The target is a phosphoesterase from Clostridia.

Target sequence: MKLCILSDSHGNEHLVETILMHEQPDMALFLGDGIRDILYTAERLGIPYFALAGNCDIMASAPHERLLILDQKRILMTHGHAYRVKDGLSRLKEYAVQQRADIVLYGHTHLAYAEWYDGCLYLCPGSADRRGSSYALLTLQDGAVRYDFHTME

Starting nanobody, numbered sequentially along the chain: QVKLEESGGGLVQAGGSLRLSCAASERTVSLYAMAWFRQAPGAEREFVAVIDWSGKETYYADSVKGRFTISRDNAKVTVYLQMNNLKREDTAVYFCAVSGHPGMVVLESEYAYWGQGTQVTVSS

The two are predicted to dock like this:
Amino acid sequence: MKLCILSDSHGNEHLVETILMHEQPDMALFLGDGIRDILYTAERLGIPYFALAGNCDIMASAPHERLLILDQKRILMTHGHAYRVKDGLSRLKEYAVQQRADIVLYGHTHLAYAEWYDGCLYLCPGSADRRGSSYALLTLQDGAVRYDFHTME
Amino acid sequence: QVKLEESGGGLVQAGGSLRLSCAASERTVSLYAMAWFRQAPGAEREFVAVIDWSGKETYYADSVKGRFTISRDNAKVTVYLQMNNLKREDTAVYFCAVSGHPGMVVLESEYAYWGQGTQVTVSS
């Protein structure tokens, strides 16, 4: 299963569409701050998706956090603002351990980053708000988890 | 408005079995994931099991895995929870819930519609 991980597009619907058309993922996961950039685009392309509202998504009814099950993995999606991820991951890690997450996807920092901590993958895709901005691919297969960072240039 | 009606709760001895049912008032519920949650006295409501829109994918809390089975009948717009080998710690009010998404989610905050709950009491 190939997942496209996007965040912080801030109104760049065209870039989000270009990424999704290029990657043809099985599913898109959007981590907030530009939720409208994926709602219509993913539906128009027929790509299944989960989306969060970020702190800049005014009038959005989507949740700020989700815990999904894909390939029997517990995947925590958060925009990250509530855990102050710009100041480090310690608060997010404490919550993720409590939730027994296997994978934590967060946004808000605009910095592509990944680490393994206590058997859990923590990944931020960066921002998809301009050409050359980053996104991530997450591959789930037979219990294995792989990730790659990409830019659309 | 979506209405969810649970049934099948009751008093059962440890090691016994119960089957819970939850019927939905709207056919559109068949498009979404459905879940069971439970709340013991004095505790927070906790996730038990979820089934995707198609009924093909399921996921269970570790505490019930191997003992409980979630299933659905989309023709009847009904979700079921078969509970086997019941333990005293399974005593709770059991809630049926429907998300707004076809895929499986486990946080209470992701569920838009809830039933009134049905009591399950496991005696020794």

Nothing here is measured in the lab: every structure and every outcome is a computed prediction.

## Step 1: Y59R

We edit the best design so far, which we call the template. In the binder's CDR2, Tyr59 rests against target Ile69 and Arg74 and hydrogen-bonds to the latter. Y59R is predicted to be strongly affinity-reducing. No reliable pose emerges, perhaps because a positive charge now faces Arg74.

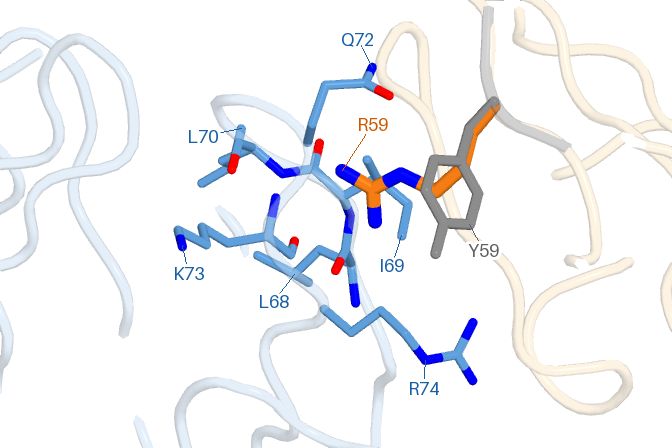
Y59R overlaid on the template's pose near Ile69 and Arg74, with the old side chain gray, the new one orange and target residues blue. Each close-up shows one of several predicted models, with close polar atoms joined by dashes; some don't hold up in repeat predictions, and the text doesn't count them.

## Step 2: L31R

The binder's Leu31, in CDR1, has no lasting contact with the target. With L31R installed, we expect an equivalent binder. Arginine finds no partner either, and we keep the template.

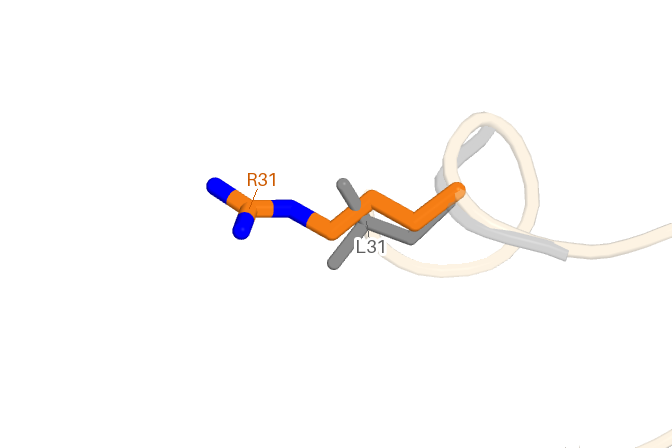
L31R, with no target residue near enough to draw.

## Step 3: Y59K + G103R

We again replace Tyr59, neighbor of target Ile69 and Arg74, along with CDR3's Gly103, which grazes target Phe50. Following these edits, the target is predicted to be bound far worse. The pose is uncertain. Lysine may be repelled by Arg74, though we cannot separate the edits.

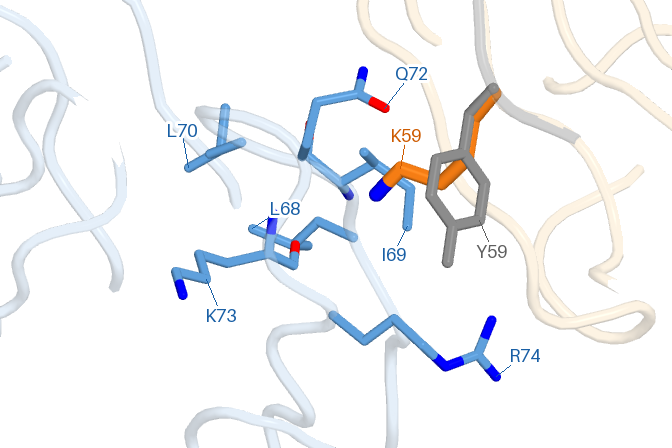
Y59K overlaid on the template's pose near target Ile69 and Arg74.

## Step 4: L107V

Leu107, in CDR3, lies across the target strand at Glu65, Arg66 and Leu67. L107V falls in the strongly affinity-reducing class, by prediction. The binder has no dependable placement, so we can only infer that valine is too short to cover this surface.

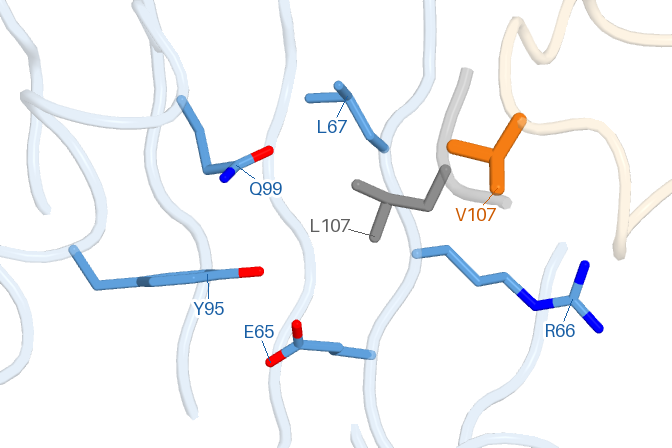
L107V beside target Glu65, Arg66 and Leu67.

## Step 5: Y59R + V105D

Now the edit at Tyr59, beside target Ile69 and Arg74, is joined by one at CDR3's Val105, which leans on target Phe50. With both installed, we expect a far inferior binder. Again no pose is trustworthy. Y59R was that damaging alone, so we learn little about the aspartate.

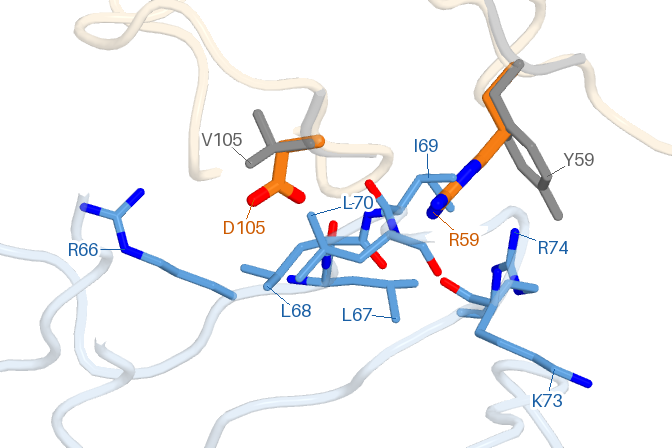
Y59R + V105D overlaid on the template's pose near target Leu67, Ile69 and Arg74.

## Step 6: G103F + E110S

Gly103 only brushes target Phe50, while Glu110, also in CDR3, lies against target Arg66, forms a salt bridge with it and hydrogen-bonds to the Leu67 backbone. Following this pair, the target is predicted to be bound worse than by the template.

Phe103 reaches target Met27, Pro48 and Phe50, but Ser110 hardly meets Arg66. Losing the charged anchor may outweigh the new packing, although neither edit is tested alone.

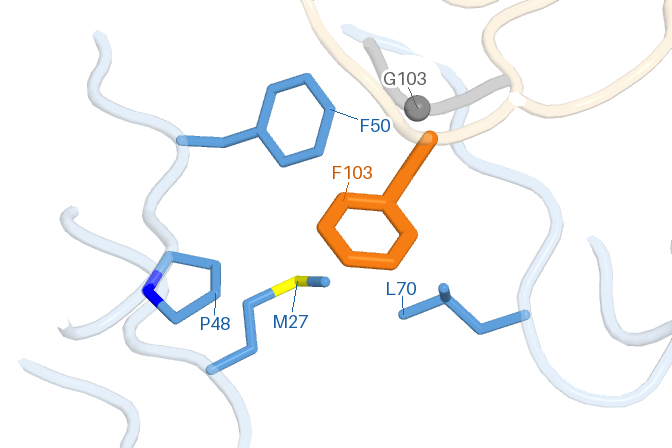
G103F beside target Met27, Pro48 and Phe50.

## Step 7: S30I

Ser30, in CDR1, makes no persistent target contact. S30I is computed to be affinity-neutral. Isoleucine also stays clear of the target, so its greasy side chain apparently has nothing to bury against. We still have our starting template.

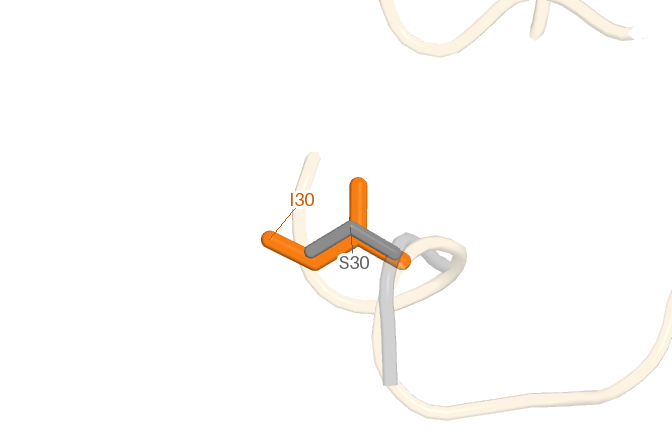
S30I, with no target residue close enough to show.

## Step 8: V106L + L107F

In CDR3, Val106 pairs backbone to backbone with target Leu67 and contacts Leu67 and Ile69, while Leu107 covers Glu65 through Leu67. With these edits installed, we expect a far superior binder, and this becomes the template.

Leu106 keeps valine's contacts. Phe107 keeps leucine's and extends to target Leu76 and to Gln99 on a helix, while binder Glu110 loses its hydrogen bond to Leu67. The larger ring plausibly fills the space between strand and helix, but this step alone cannot assign credit.

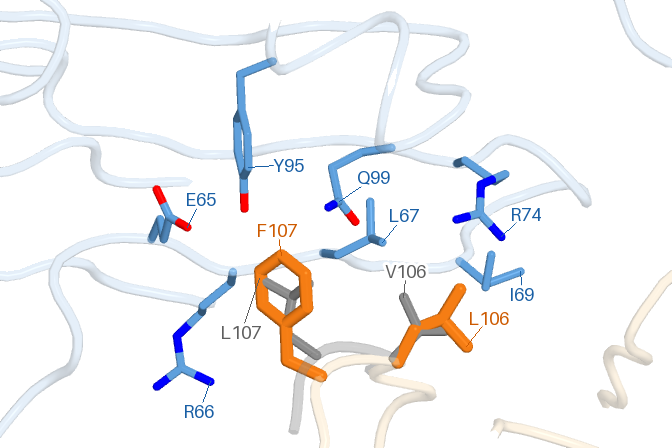
V106L + L107F beside target Glu65, Arg66, Leu67, Ile69 and Gln99.

## Step 9: G103K + M104V

Gly103 skims target Phe50, and its CDR3 neighbor Met104 rests on target Ile69, sharing a backbone hydrogen bond with it. Following these edits, the target is predicted to be bound far worse.

Lys103 meets Met27 and Phe50, Val104 keeps methionine's contacts, and binder Thr58 loses its backbone hydrogen bond to target Gln72. A charge on a nonpolar patch could be costly, as could the shorter side chain at 104.

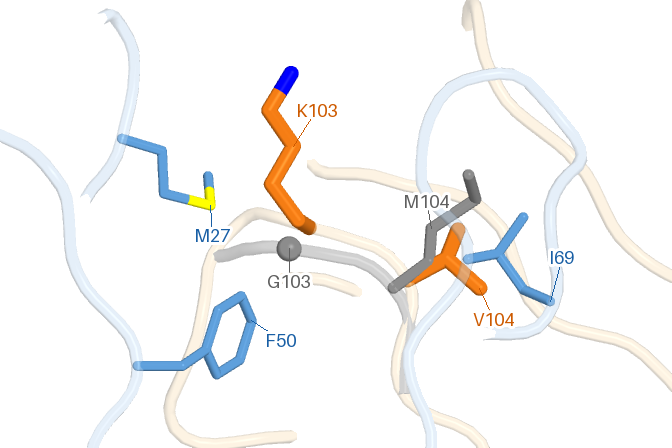
G103K + M104V beside target Met27, Phe50 and Ile69.

## Step 10: V105A

The binder's Val105 sits against target Phe50. We class V105A as affinity-neutral in the prediction, and the template stays. Alanine leaves Phe50 and only grazes Leu67 and Leu68, suggesting that valine's packing contributes little.

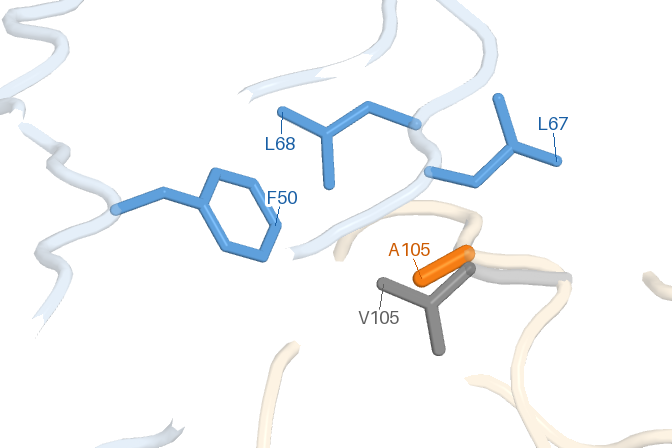
V105A near target Phe50, Leu67 and Leu68.

## Step 11: Y59W + F107L

In this template, Tyr59 contacts target Ile69, and Phe107 spans Glu65 through Leu67, Leu76 and Gln99. With both replaced, we expect a far inferior binder.

Trp59 touches Ile69, Gln72 and Arg74, while Leu107 gives up Leu76 and Gln99. Binder Glu110 regains its hydrogen bond to Leu67, but Thr58 loses its bond to Gln72. The shorter reach at 107 is a likely cost, and bulky tryptophan may add another.

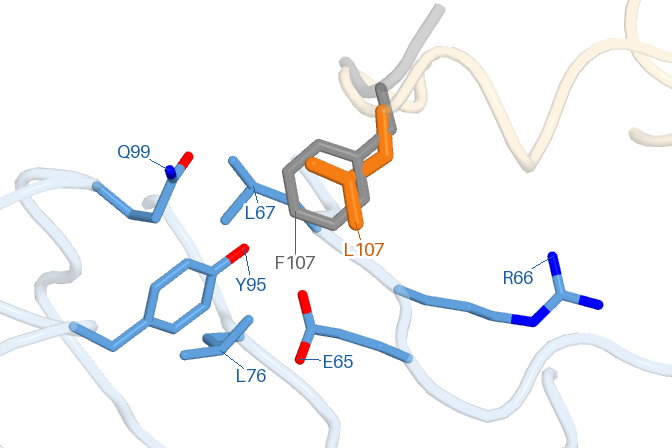
F107L beside target Glu65, Arg66, Leu67, Leu76 and Gln99.

## Step 12: G103Y

Gly103, with no side chain, scarcely reaches target Phe50. Following G103Y, the target is predicted to be bound better, and we adopt this as the template.

Tyr103 settles against Met27, Pro48 and Phe50. Binder His101 trades a hydrogen bond to the target's Tyr49 backbone for one to Arg66. The ring probably helps by covering exposed nonpolar surface. Phenylalanine reached the same patch in step 6, which casts suspicion on E110S there.

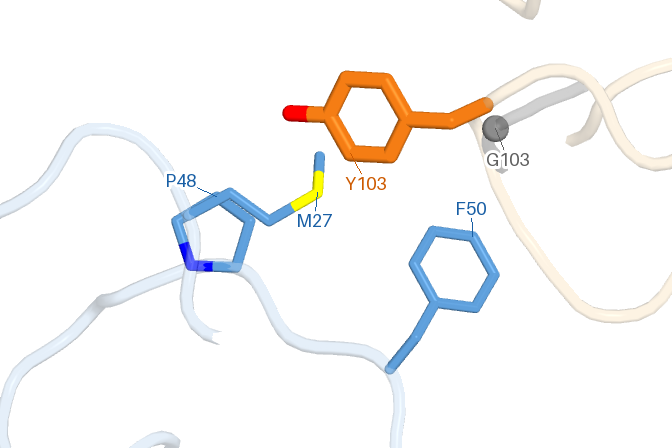
G103Y beside target Met27, Pro48 and Phe50.

## Step 13: L31R + V105A

We combine edits at Leu31, which has no stable target contact, and Val105, which lies on target Phe50. This mutant is predicted to be affinity-enhancing, and it becomes the template.

Arg31 still finds no partner, Ala105 just brushes Leu67 and Leu68, and binder His101 loses its bond to Arg66. Each edit was neutral alone on an earlier template, and the contacts do not explain the gain.

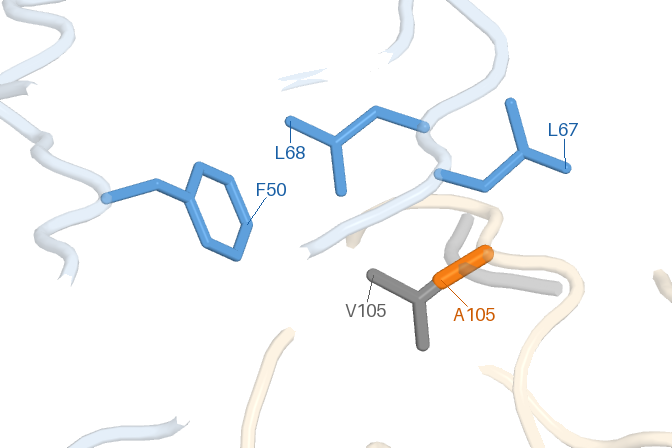
V105A near target Phe50, Leu67 and Leu68.

## Step 14: L106V

Leu106 pairs with the backbone of target Leu67 and nestles against Leu67 and Ile69. With L106V installed, we expect an equivalent binder, so leucine stays. Valine makes the same contacts, suggesting that either aliphatic side chain serves and that the gain in step 8 came mainly from Phe107.

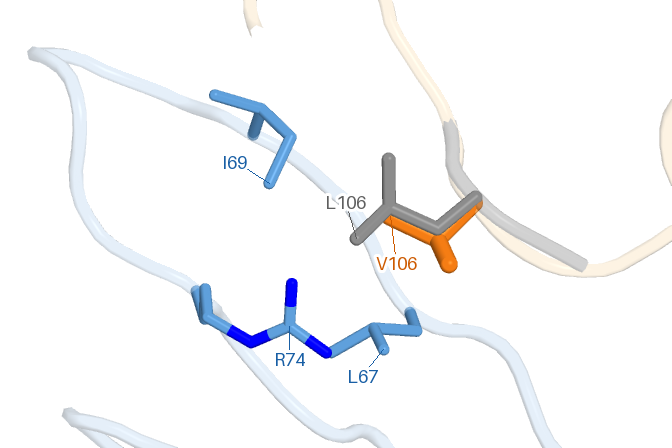
L106V beside target Leu67, Ile69 and Arg74.

## Step 15: L106V + F107L

We now revert both Leu106, on target Leu67 and Ile69, and Phe107, which stretches from Glu65 through Leu67 to Leu76 and Gln99. Following these edits, the target is predicted to be bound worse than by the template.

Val106 holds its contacts, but Leu107 falls short of Leu76 and Gln99. Since L106V alone was neutral, the loss points to the missing ring.

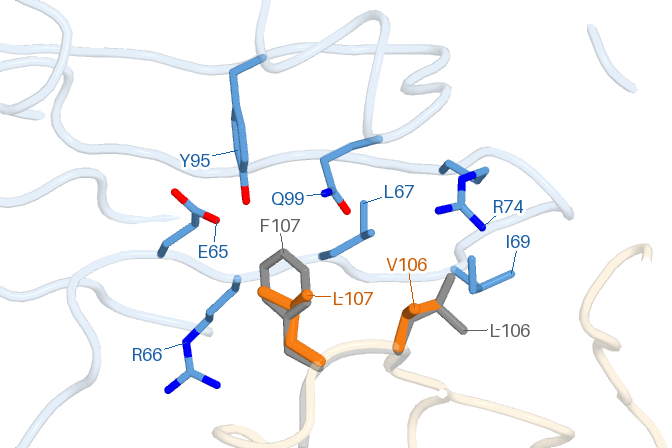
L106V + F107L beside target Glu65, Arg66, Leu67, Ile69 and Gln99.

## Step 16: H101I + L106Y

His101, in CDR3, rests on target Phe50, and Leu106 on Leu67 and Ile69. The predicted class for this mutant is affinity-reducing.

Ile101 stays on Phe50. Tyr106 keeps the backbone pairing and the Leu67 contact but exchanges Ile69 for Arg74. Binder Tyr103 shifts from Pro48 to Leu70, and Glu110 no longer lies snugly against Arg66. Tyrosine may be too large and displace the loop, though H101I could contribute.

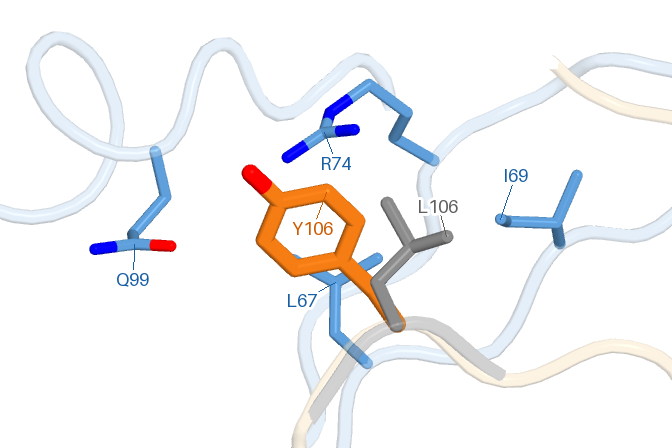
L106Y beside target Leu67, Ile69 and Arg74.

## Step 17: M104F + F107D

Met104 contacts target Ile69 through side chain and backbone, and Phe107 covers Glu65 through Leu67, Leu76 and Gln99. With these edits installed, we expect a far inferior binder. No convincing pose remains. Aspartate likely suits the leucines and nearby Glu65 poorly, but the share of M104F is unknown.

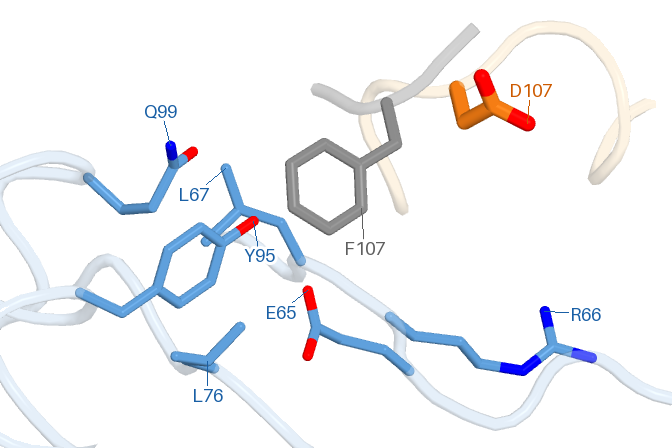
F107D beside target Glu65, Arg66, Leu67 and Leu76.

## What this target wants

Our best design comes from step 13 and carries L31R + G103Y + V105A + V106L + L107F. It is predicted to bind far better than the start, with a confidently modelled interface.

Final sequence: QVKLEESGGGLVQAGGSLRLSCAASERTVSRYAMAWFRQAPGAEREFVAVIDWSGKETYYADSVKGRFTISRDNAKVTVYLQMNNLKREDTAVYFCAVSGHPYMALFESEYAYWGQGTQVTVSS

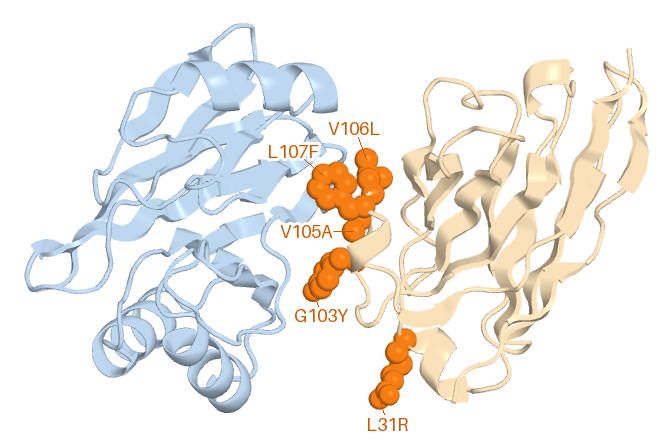
The final complex, with the target pale blue, the binder pale orange and the side chains changed from the start as orange spheres.

The predictions favor a CDR3 that runs along a target strand, with binder positions 104 and 106 bonded to the backbones of Ile69 and Leu67. On that frame, they favor aromatic rings: Phe107 reaching target Leu76 and Gln99, and Tyr103 covering Met27, Pro48 and Phe50. Leucine or valine serves at 106, and alanine suffices at 105.

Around this core, the best design keeps Met104 on target Ile69, His101 on Phe50, Tyr59 on Ile69 and Arg74, and Thr58 bonded to Gln72. Salt bridges join binder Glu110 to target Arg66 and framework Asp62 to target Arg100. Binder positions 30 and 31 show no direct role.

The predictions most clearly disfavor arginine at 59 and smaller side chains at 107. Positive charge at 103, tyrosine at 106 and loss of the acid at 110 also look risky, though we see them only alongside other edits.